Substitutions in a minibinder against replication factor A protein 3

The target is replication factor A protein 3 from Tulasnellaceae, or possibly one domain of it: MEHSTPRVNSALLPKYVGRTVRLTCKIIKLQGETAIVKAPDEGQVTVKLTMDSNISDDFVDIIGKVEDANTIKMYRSSNWGSNVDLDLVNKTIEEIHRLTDWFN

The starting binder has 82 residues: SLFPILILFSDARQEVKQRVPPDKKRQPLSKAVEIFEPLFKEEKRKAEEEGEDEEEIERFEEMMEEMINEMHHYIRFLKKNQ

Structure prediction before any mutation:
């Protein structure tokens, strides 16, 4: 079975170092080859961008590899518009992990 | 917008399918439907109050109904095979 691509918040990043994850986030600042973003739990995450990133919205959904407790190397991004309820996203992330953690 | 909640529901289903043993999937999937169904309805209500595009709201409703129906069908399948 291939690895799942779990959806995470910033607090979960240490658990997933070395794995590919999905992060929905708000762009705080774009700094050339990196972005500083706000995760659904309001933590700051550093995202290493690729040359072909197509980030144009305030909110994006990122697939990438967790490099350390607060850094993700981006593989793909999708623009999710200007009005995303990050608290709802975070609640959803927490519920998904609760539903699956019972069987770990 | 309306599509994030649909994507989040799809992710929940995928995570349970991939990480929970087959004989234990029914309860977490049923719980996911219980959690998300009212959230879908609330997001639609907010979009209607905020005057979002009627075509986008209609498409959301169609996708939501399809995903909920597929989940109920899958849960029934799991119940019959336990």
């Amino acid at each position: 079975m291939e690895h799942s691509t779990p959806r995470v918040n910033s607090a979960l990043l240490p658990k997933y170092v070395g794995r590919t994850v999905r992060l929905t986030c708000k762009i705080i600042k774009l700094q050339g080859e990196t972005a500083i973003v706000k995760a659904p739990d309001e933590g700051q995450v550093t995202v290493k961008l690729t040359m072909d990133s197509n980030i144009s919205d305030d909110f994006v959904d990122i697939i990438g590899k967790v490099e350390d407790a607060n850094t993700i190397k981006m593989y793909r991004s999708s623009n999710w518009g200007s009005n995303v309820d990050l608290d709802l996203v975070n609640k959803t992330i927490e519920e998904i992990h609760r539903l699956t953690d019972w069987f770990n | 917008s309306l599509f994030p909640i649909l994507i989040l529901f799809s992710d929940a289903r995928q995570e349970v399918k991939q990480r929970v043993p087959p004989d234990k999937k029914r309860q977490p999937l049923s719980k996911a439907v219980e959690i998300f169904e009212p959230l879908f309805k609330e997001e639609k209500r907010k979009a209607e109050e905020e005057g979002e595009d009627e075509e986008e709201i209609e498409r959301f409703e169609e996708m939501m109904e399809e995903m909920i129906n597929e989940m109920h069908h899958y849960i029934r399948f799991l119940k019959k095979n336990q």

The site follows a target helix bearing L88, V89, T92, I96, L99 and F103, and takes in the target's strand residue W80 and its N-terminal loop around S4, P6 and R7. The binder meets this largely nonpolar surface with helices 1 and 2 and the loop between them.

All structures and binding outcomes here are computational predictions, not measured results. Each mutant is made from, and compared with, the best design so far, called the template. Residues belong to the binder unless marked as the target's.

1. D11Q, in helix 1, ranks worse than the starting template. D11 forms a salt bridge with target R7, and the mutant cannot be placed reliably on the target. Glutamine is polar but neutral, so losing the charge pair is the likely cause.

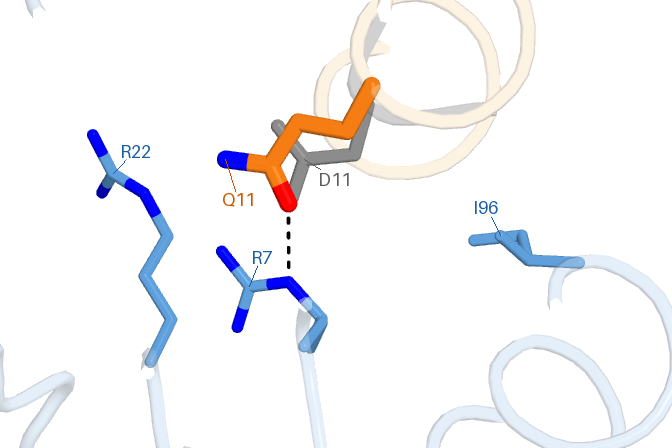
D11Q beside target R7, R22 and I96, with the old side chain gray, the new one orange and target residues blue. Here and below, any dashes link polar atoms that lie close in one sampled model; a bond that most other predictions lack is treated as absent in the text.

2. E15L with I35V is predicted to be damaging. E15 in helix 1 lies against target P6 and I96, and I35 in helix 2 against target E95. The mutant's position is uncertain, and either the lost polar tip or the shortened aliphatic chain could be responsible.

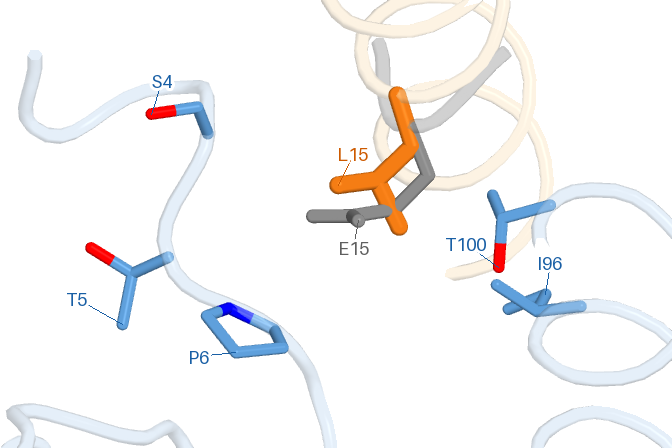
E15L with target S4, P6, I96 and T100.

3. A12G with Q27K is inferior by the score. A12 rests on target I96, whereas Q27 in helix 2 only grazes target W102. No dependable complex emerges. Glycine removes a contacting methyl group and tends to destabilize helices, a plausible cause, although Q27K may contribute.

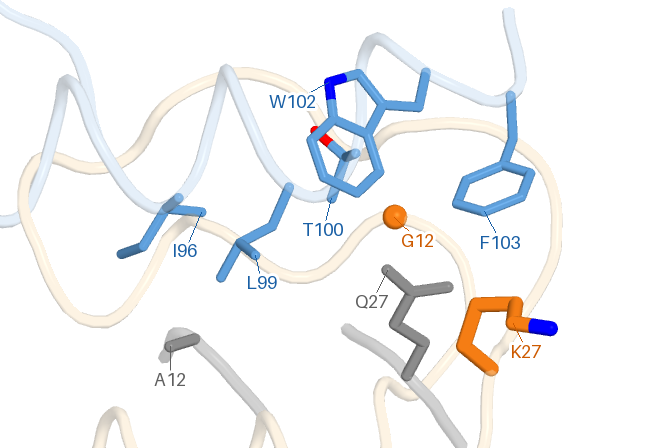
A12G and Q27K, overlaid on the template's pose, near target I96, W102 and F103.

4. E15Q with R19Q ranks better and becomes the template. Q15 keeps the contacts with target P6 and I96 and adds a hydrogen bond to the backbone of target R7. Q19 sits against target T100, as arginine does. An amide can donate hydrogen bonds where a carboxylate cannot, which may explain the gain, but the two substitutions are not separated.

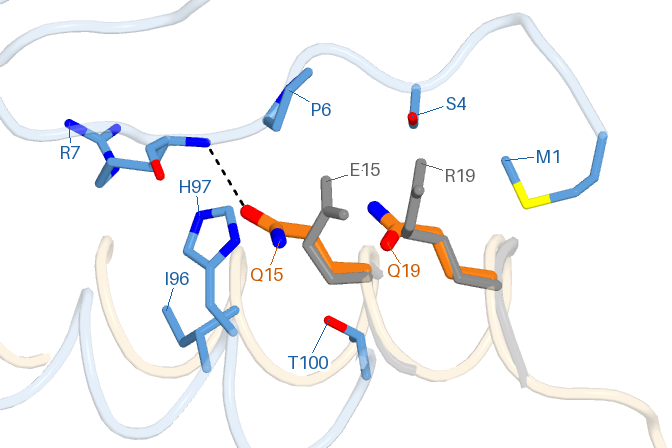
E15Q and R19Q among target P6, R7, I96 and T100.

5. I5F makes the design less likely to bind, by the model. I5, early in helix 1, nestles against target L88. The mutant has no well-defined binding mode, suggesting that a rigid aromatic ring fits here less well than a compact aliphatic chain.

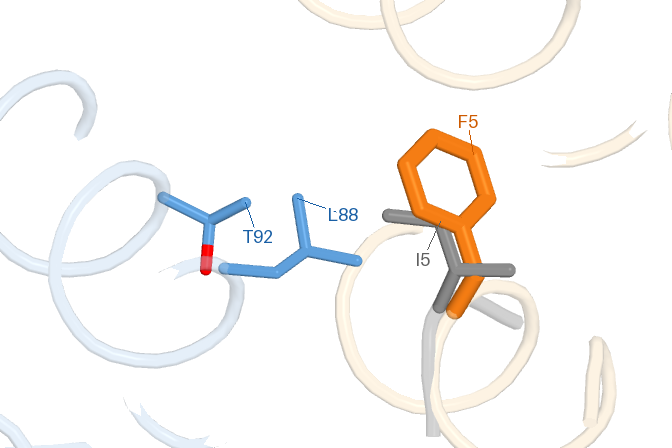
I5F next to target L88 and T92.

6. I7P with I68V gives a predicted loss. I7 leans on target W80, while I68 in helix 3 has no consistent target contact. The mutant's placement is unresolved. Proline is the likelier cause, since it lacks the backbone NH that a helix uses for hydrogen bonding, though I68V could affect the fold.

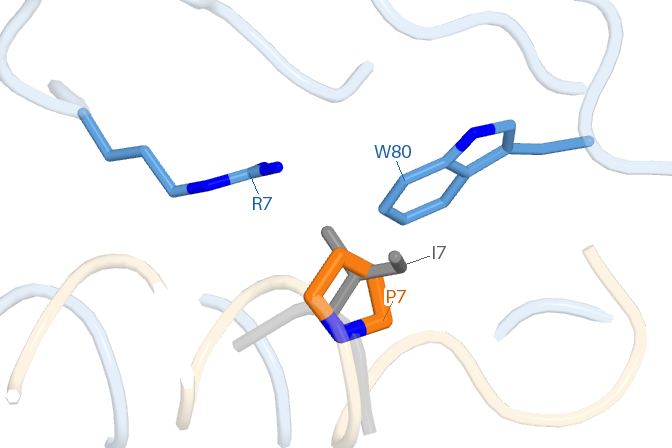
I7P alongside target R7 and W80.

7. V20I with L39A ranks worse. V20 in the connecting loop contacts target F103, and L39 in helix 2 covers target L88. The model offers no trustworthy new contacts. Alanine may leave the target leucine exposed, or isoleucine may crowd the loop.

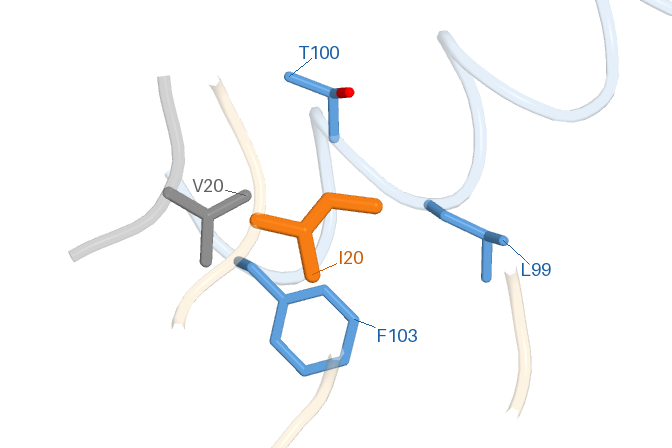
V20I near target L99, T100 and F103.

8. V16L is predicted to be advantageous and is carried forward. V16 in helix 1 scarcely reaches target L99 and T100, whereas leucine settles against target I96 and L99. Its extra length probably fills space along the nonpolar face of the target helix. Elsewhere, D11 gains close contact with target R7 and Q27 with target F103, while L8 loses touch with target T92.

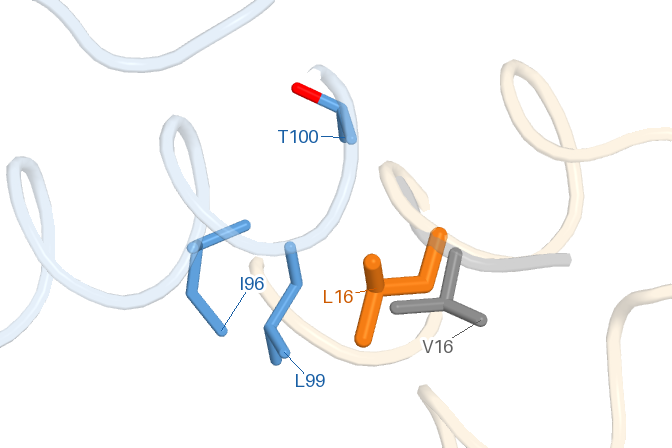
V16L facing target I96, L99 and T100.

9. Q18D with K24R is superior by the score, and both enter the template. Q18 rests against target E2 and S4, whereas D18 hydrogen-bonds to the backbone and side chain of target S4. In the loop, K24 brushes target F103, and R24 just as lightly meets target F103 and N104. The short carboxylate, a good hydrogen-bond acceptor, offers the clearer explanation, though it is not tested alone.

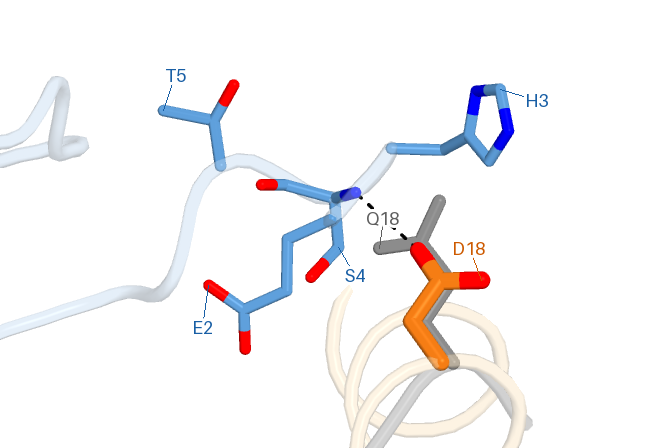
Q18D beside target E2, H3, S4 and T5.

10. I5Y with R24I ranks far worse. I5 adjoins target L88, and R24 skims target F103 and N104, but the mutant finds no convincing position. Together with I5F, this suggests that position 5 disfavors aromatic rings, although losing the arginine may also matter.

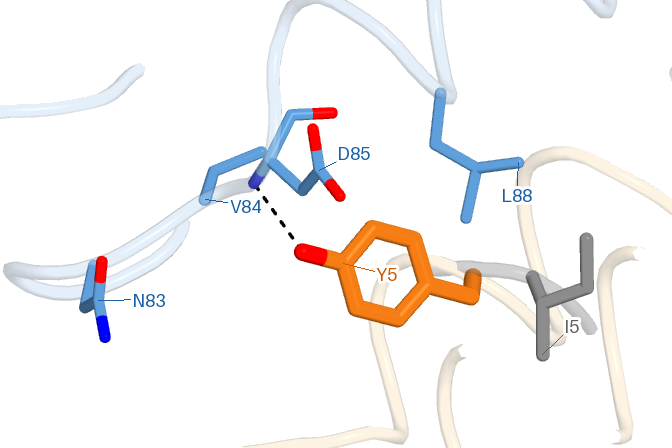
I5Y with target N83, D85 and L88.

11. P4T with D11E brings a large predicted loss. P4 lies against target W80, whereas threonine only grazes target W80 and V89. E11 retains the salt bridges to target R7 and R22 but fits less closely against that R7, and Q15 loses its bond to the same residue's backbone. Preserving charge is apparently not enough: looser contact with the tryptophan or the longer acid may shift helix 1.

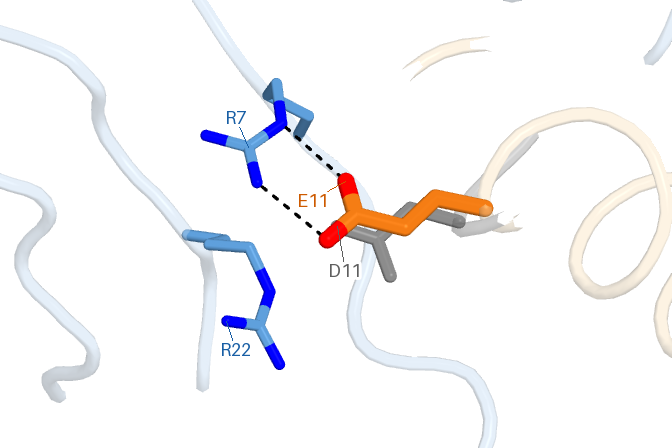
D11E opposite target R7 and R22.

12. V20T with P21N is predicted to be highly damaging. In the template loop, V20 contacts target F103 and P21 contacts target N104. T20 leaves the aromatic ring and hardly reaches target N104, to which N21 makes a backbone hydrogen bond. That bond seems poor compensation for the lost nonpolar contact and proline's rigidity.

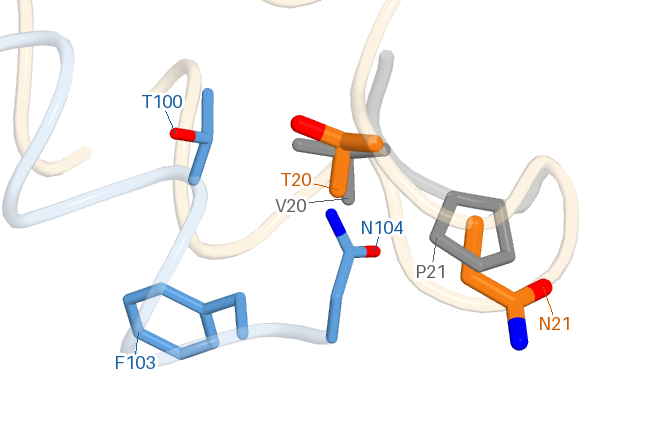
V20T and P21N near target T100, F103 and N104.

13. L8W with Q19H is far inferior by the score. L8 fits against target R7 and V89, while Q19 meets target T100 and makes a backbone hydrogen bond with target N104. The mutant yields no reliable complex. Tryptophan may be too bulky for the leucine's space, though histidine could share the cost.

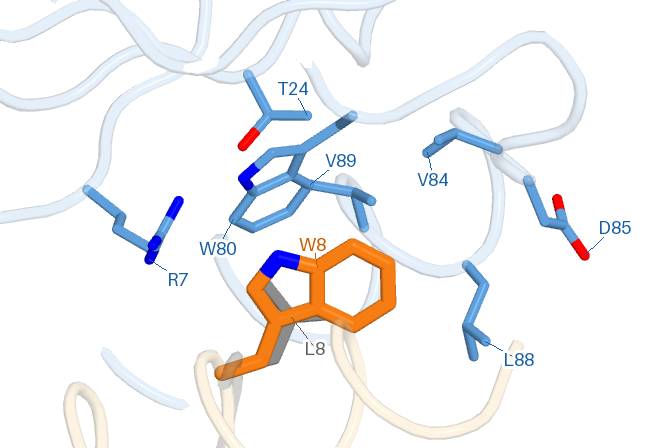
L8W amid target R7, W80, L88 and V89.

14. With Q15E and L16M, the design is much less likely to bind, by the model. Q15 bonds to the backbone of target R7, and L16 abuts target I96 and L99. The new contacts are uncertain. Removing the amide donor is probably costly, consistent with mutant 4, and flexible methionine may fit less snugly than leucine.

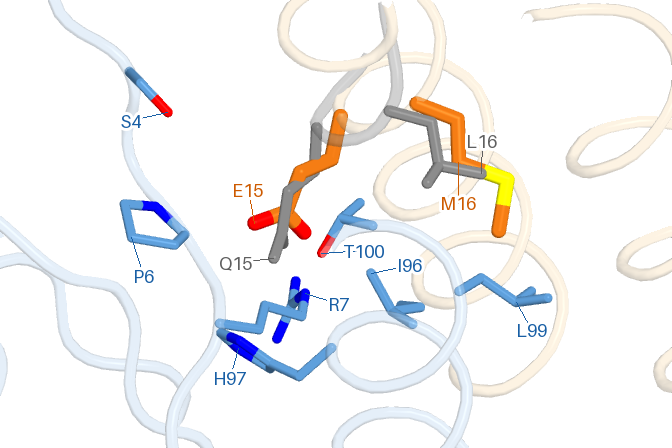
Q15E and L16M with target P6, R7, I96 and L99.

15. L8K with K31E ranks far worse. The template has L8 against target R7 and V89, and K31 of helix 2 along target L99. The mutant has no settled placement. Lysine at position 8 would bring positive charge near an arginine and a nonpolar valine, while glutamate offers the target leucine less hydrocarbon, so either could hurt.

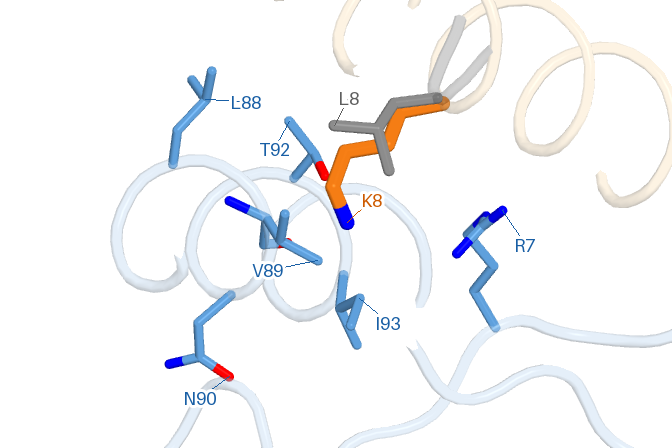
L8K, overlaid on the template's pose, near target R7, L88, V89 and T92.

16. L16K with D18E produces a large predicted loss. L16 covers target I96 and L99, and D18 hydrogen-bonds with target S4, but the mutant's interface is undetermined. Burying a charge at position 16 is probably unfavorable, and the longer acid may misalign the bonds to the serine.

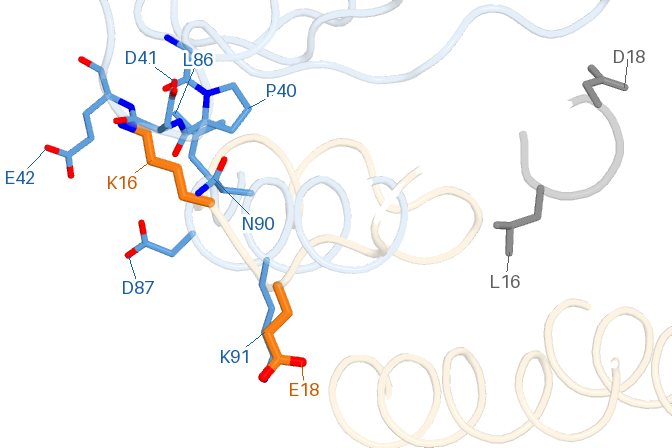
L16K and D18E, overlaid on the template's pose, with target residues including D41, E42, D87 and K91.

17. Q14E with P28A ranks better and becomes the template. Position 14 only brushes target S4 before and after, and A28 keeps proline's contact with target F103. Further along helix 2, K31 gains contact with target F103 and I35 with target L99, while in helix 1 D11 fits less closely against target R7. Alanine may let helix 2 seat more fully, but the substituted residues' own contacts do not explain the gain.

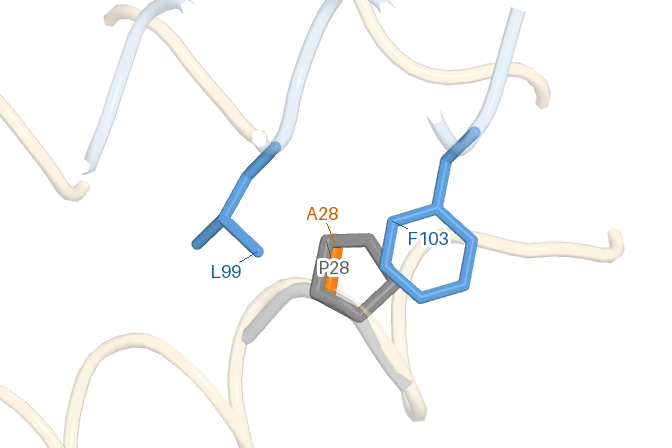
P28A beside target L99 and F103.

18. Q19R with R24K is inferior by the score. R19 keeps the contacts with target T100 and N104 and adds a salt bridge to target E2. K24 still touches target F103 but lacks the hydrogen bond that R24 makes to its backbone in this template, and Q15 loses a bond to target H97. These losses seem to outweigh the new charge pair.

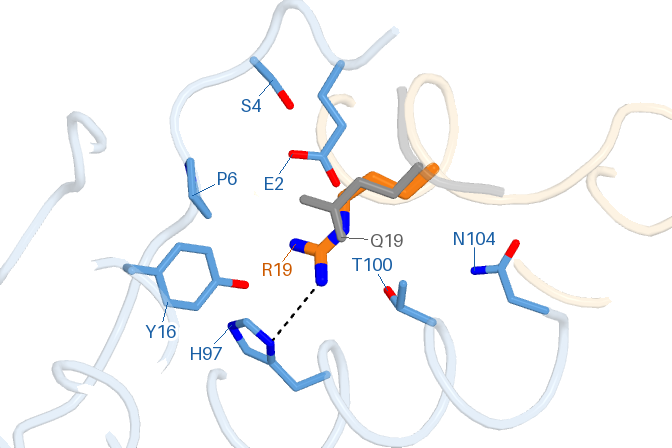
Q19R among target E2, H97, T100 and N104.

19. D11V with Q15F is predicted to be severely damaging. D11 pairs with target R7, and Q15 hydrogen-bonds to that residue's backbone and to target H97. Neither replacement side chain can make such bonds, which probably explains why the model cannot place the mutant with confidence.

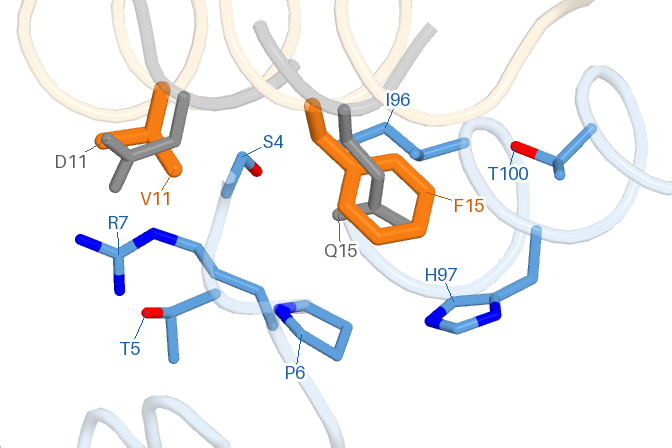
D11V and Q15F with target P6, R7, I96 and H97.

The best design is mutant 17, which ranks far better than the start and carries Q14E, E15Q, V16L, Q18D, R19Q, K24R and P28A. Its modelled interface is confident, and its sequence is: SLFPILILFSDAREQLKDQVPPDRKRQALSKAVEIFEPLFKEEKRKAEEEGEDEEEIERFEEMMEEMINEMHHYIRFLKKNQ

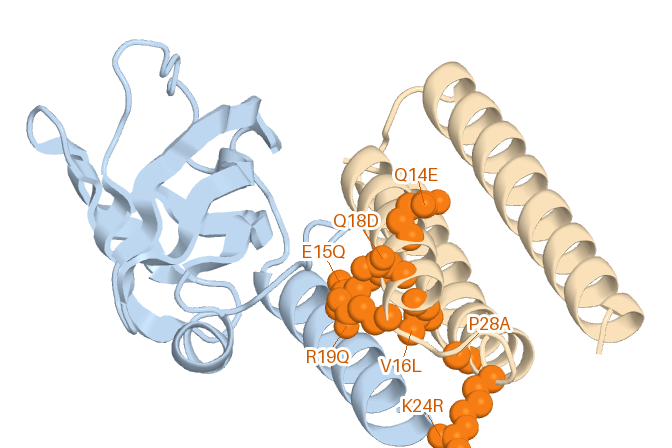
The final complex, with the target pale blue, the binder pale orange and side chains that differ from the start as orange spheres.

Against this target, the predictions favor closely fitted nonpolar side chains flanked by specific polar contacts. Helix 1 carries much of the interface, with F3, P4 and I7 on target W80, I5 and L8 on target L88 and V89, and A12 on target I96. Position 16 does best with leucine, which reaches target I96 and L99. V20, R24, A28 and K31 gather around target F103, while I35, F36 and L39 follow the target helix.

The favored polar groups are aspartate at 11 for target R7, glutamine at 15 for the target R7 backbone and H97, and aspartate at 18 for target S4. The predictions argue against an aromatic ring at 5 or a neutral residue at 11. Less directly, because the evidence comes from paired substitutions, they also discourage bulk or positive charge at 8, lysine at 16, polar replacements at 20 and 21, and proline at 7 or glycine at 12 within helix 1.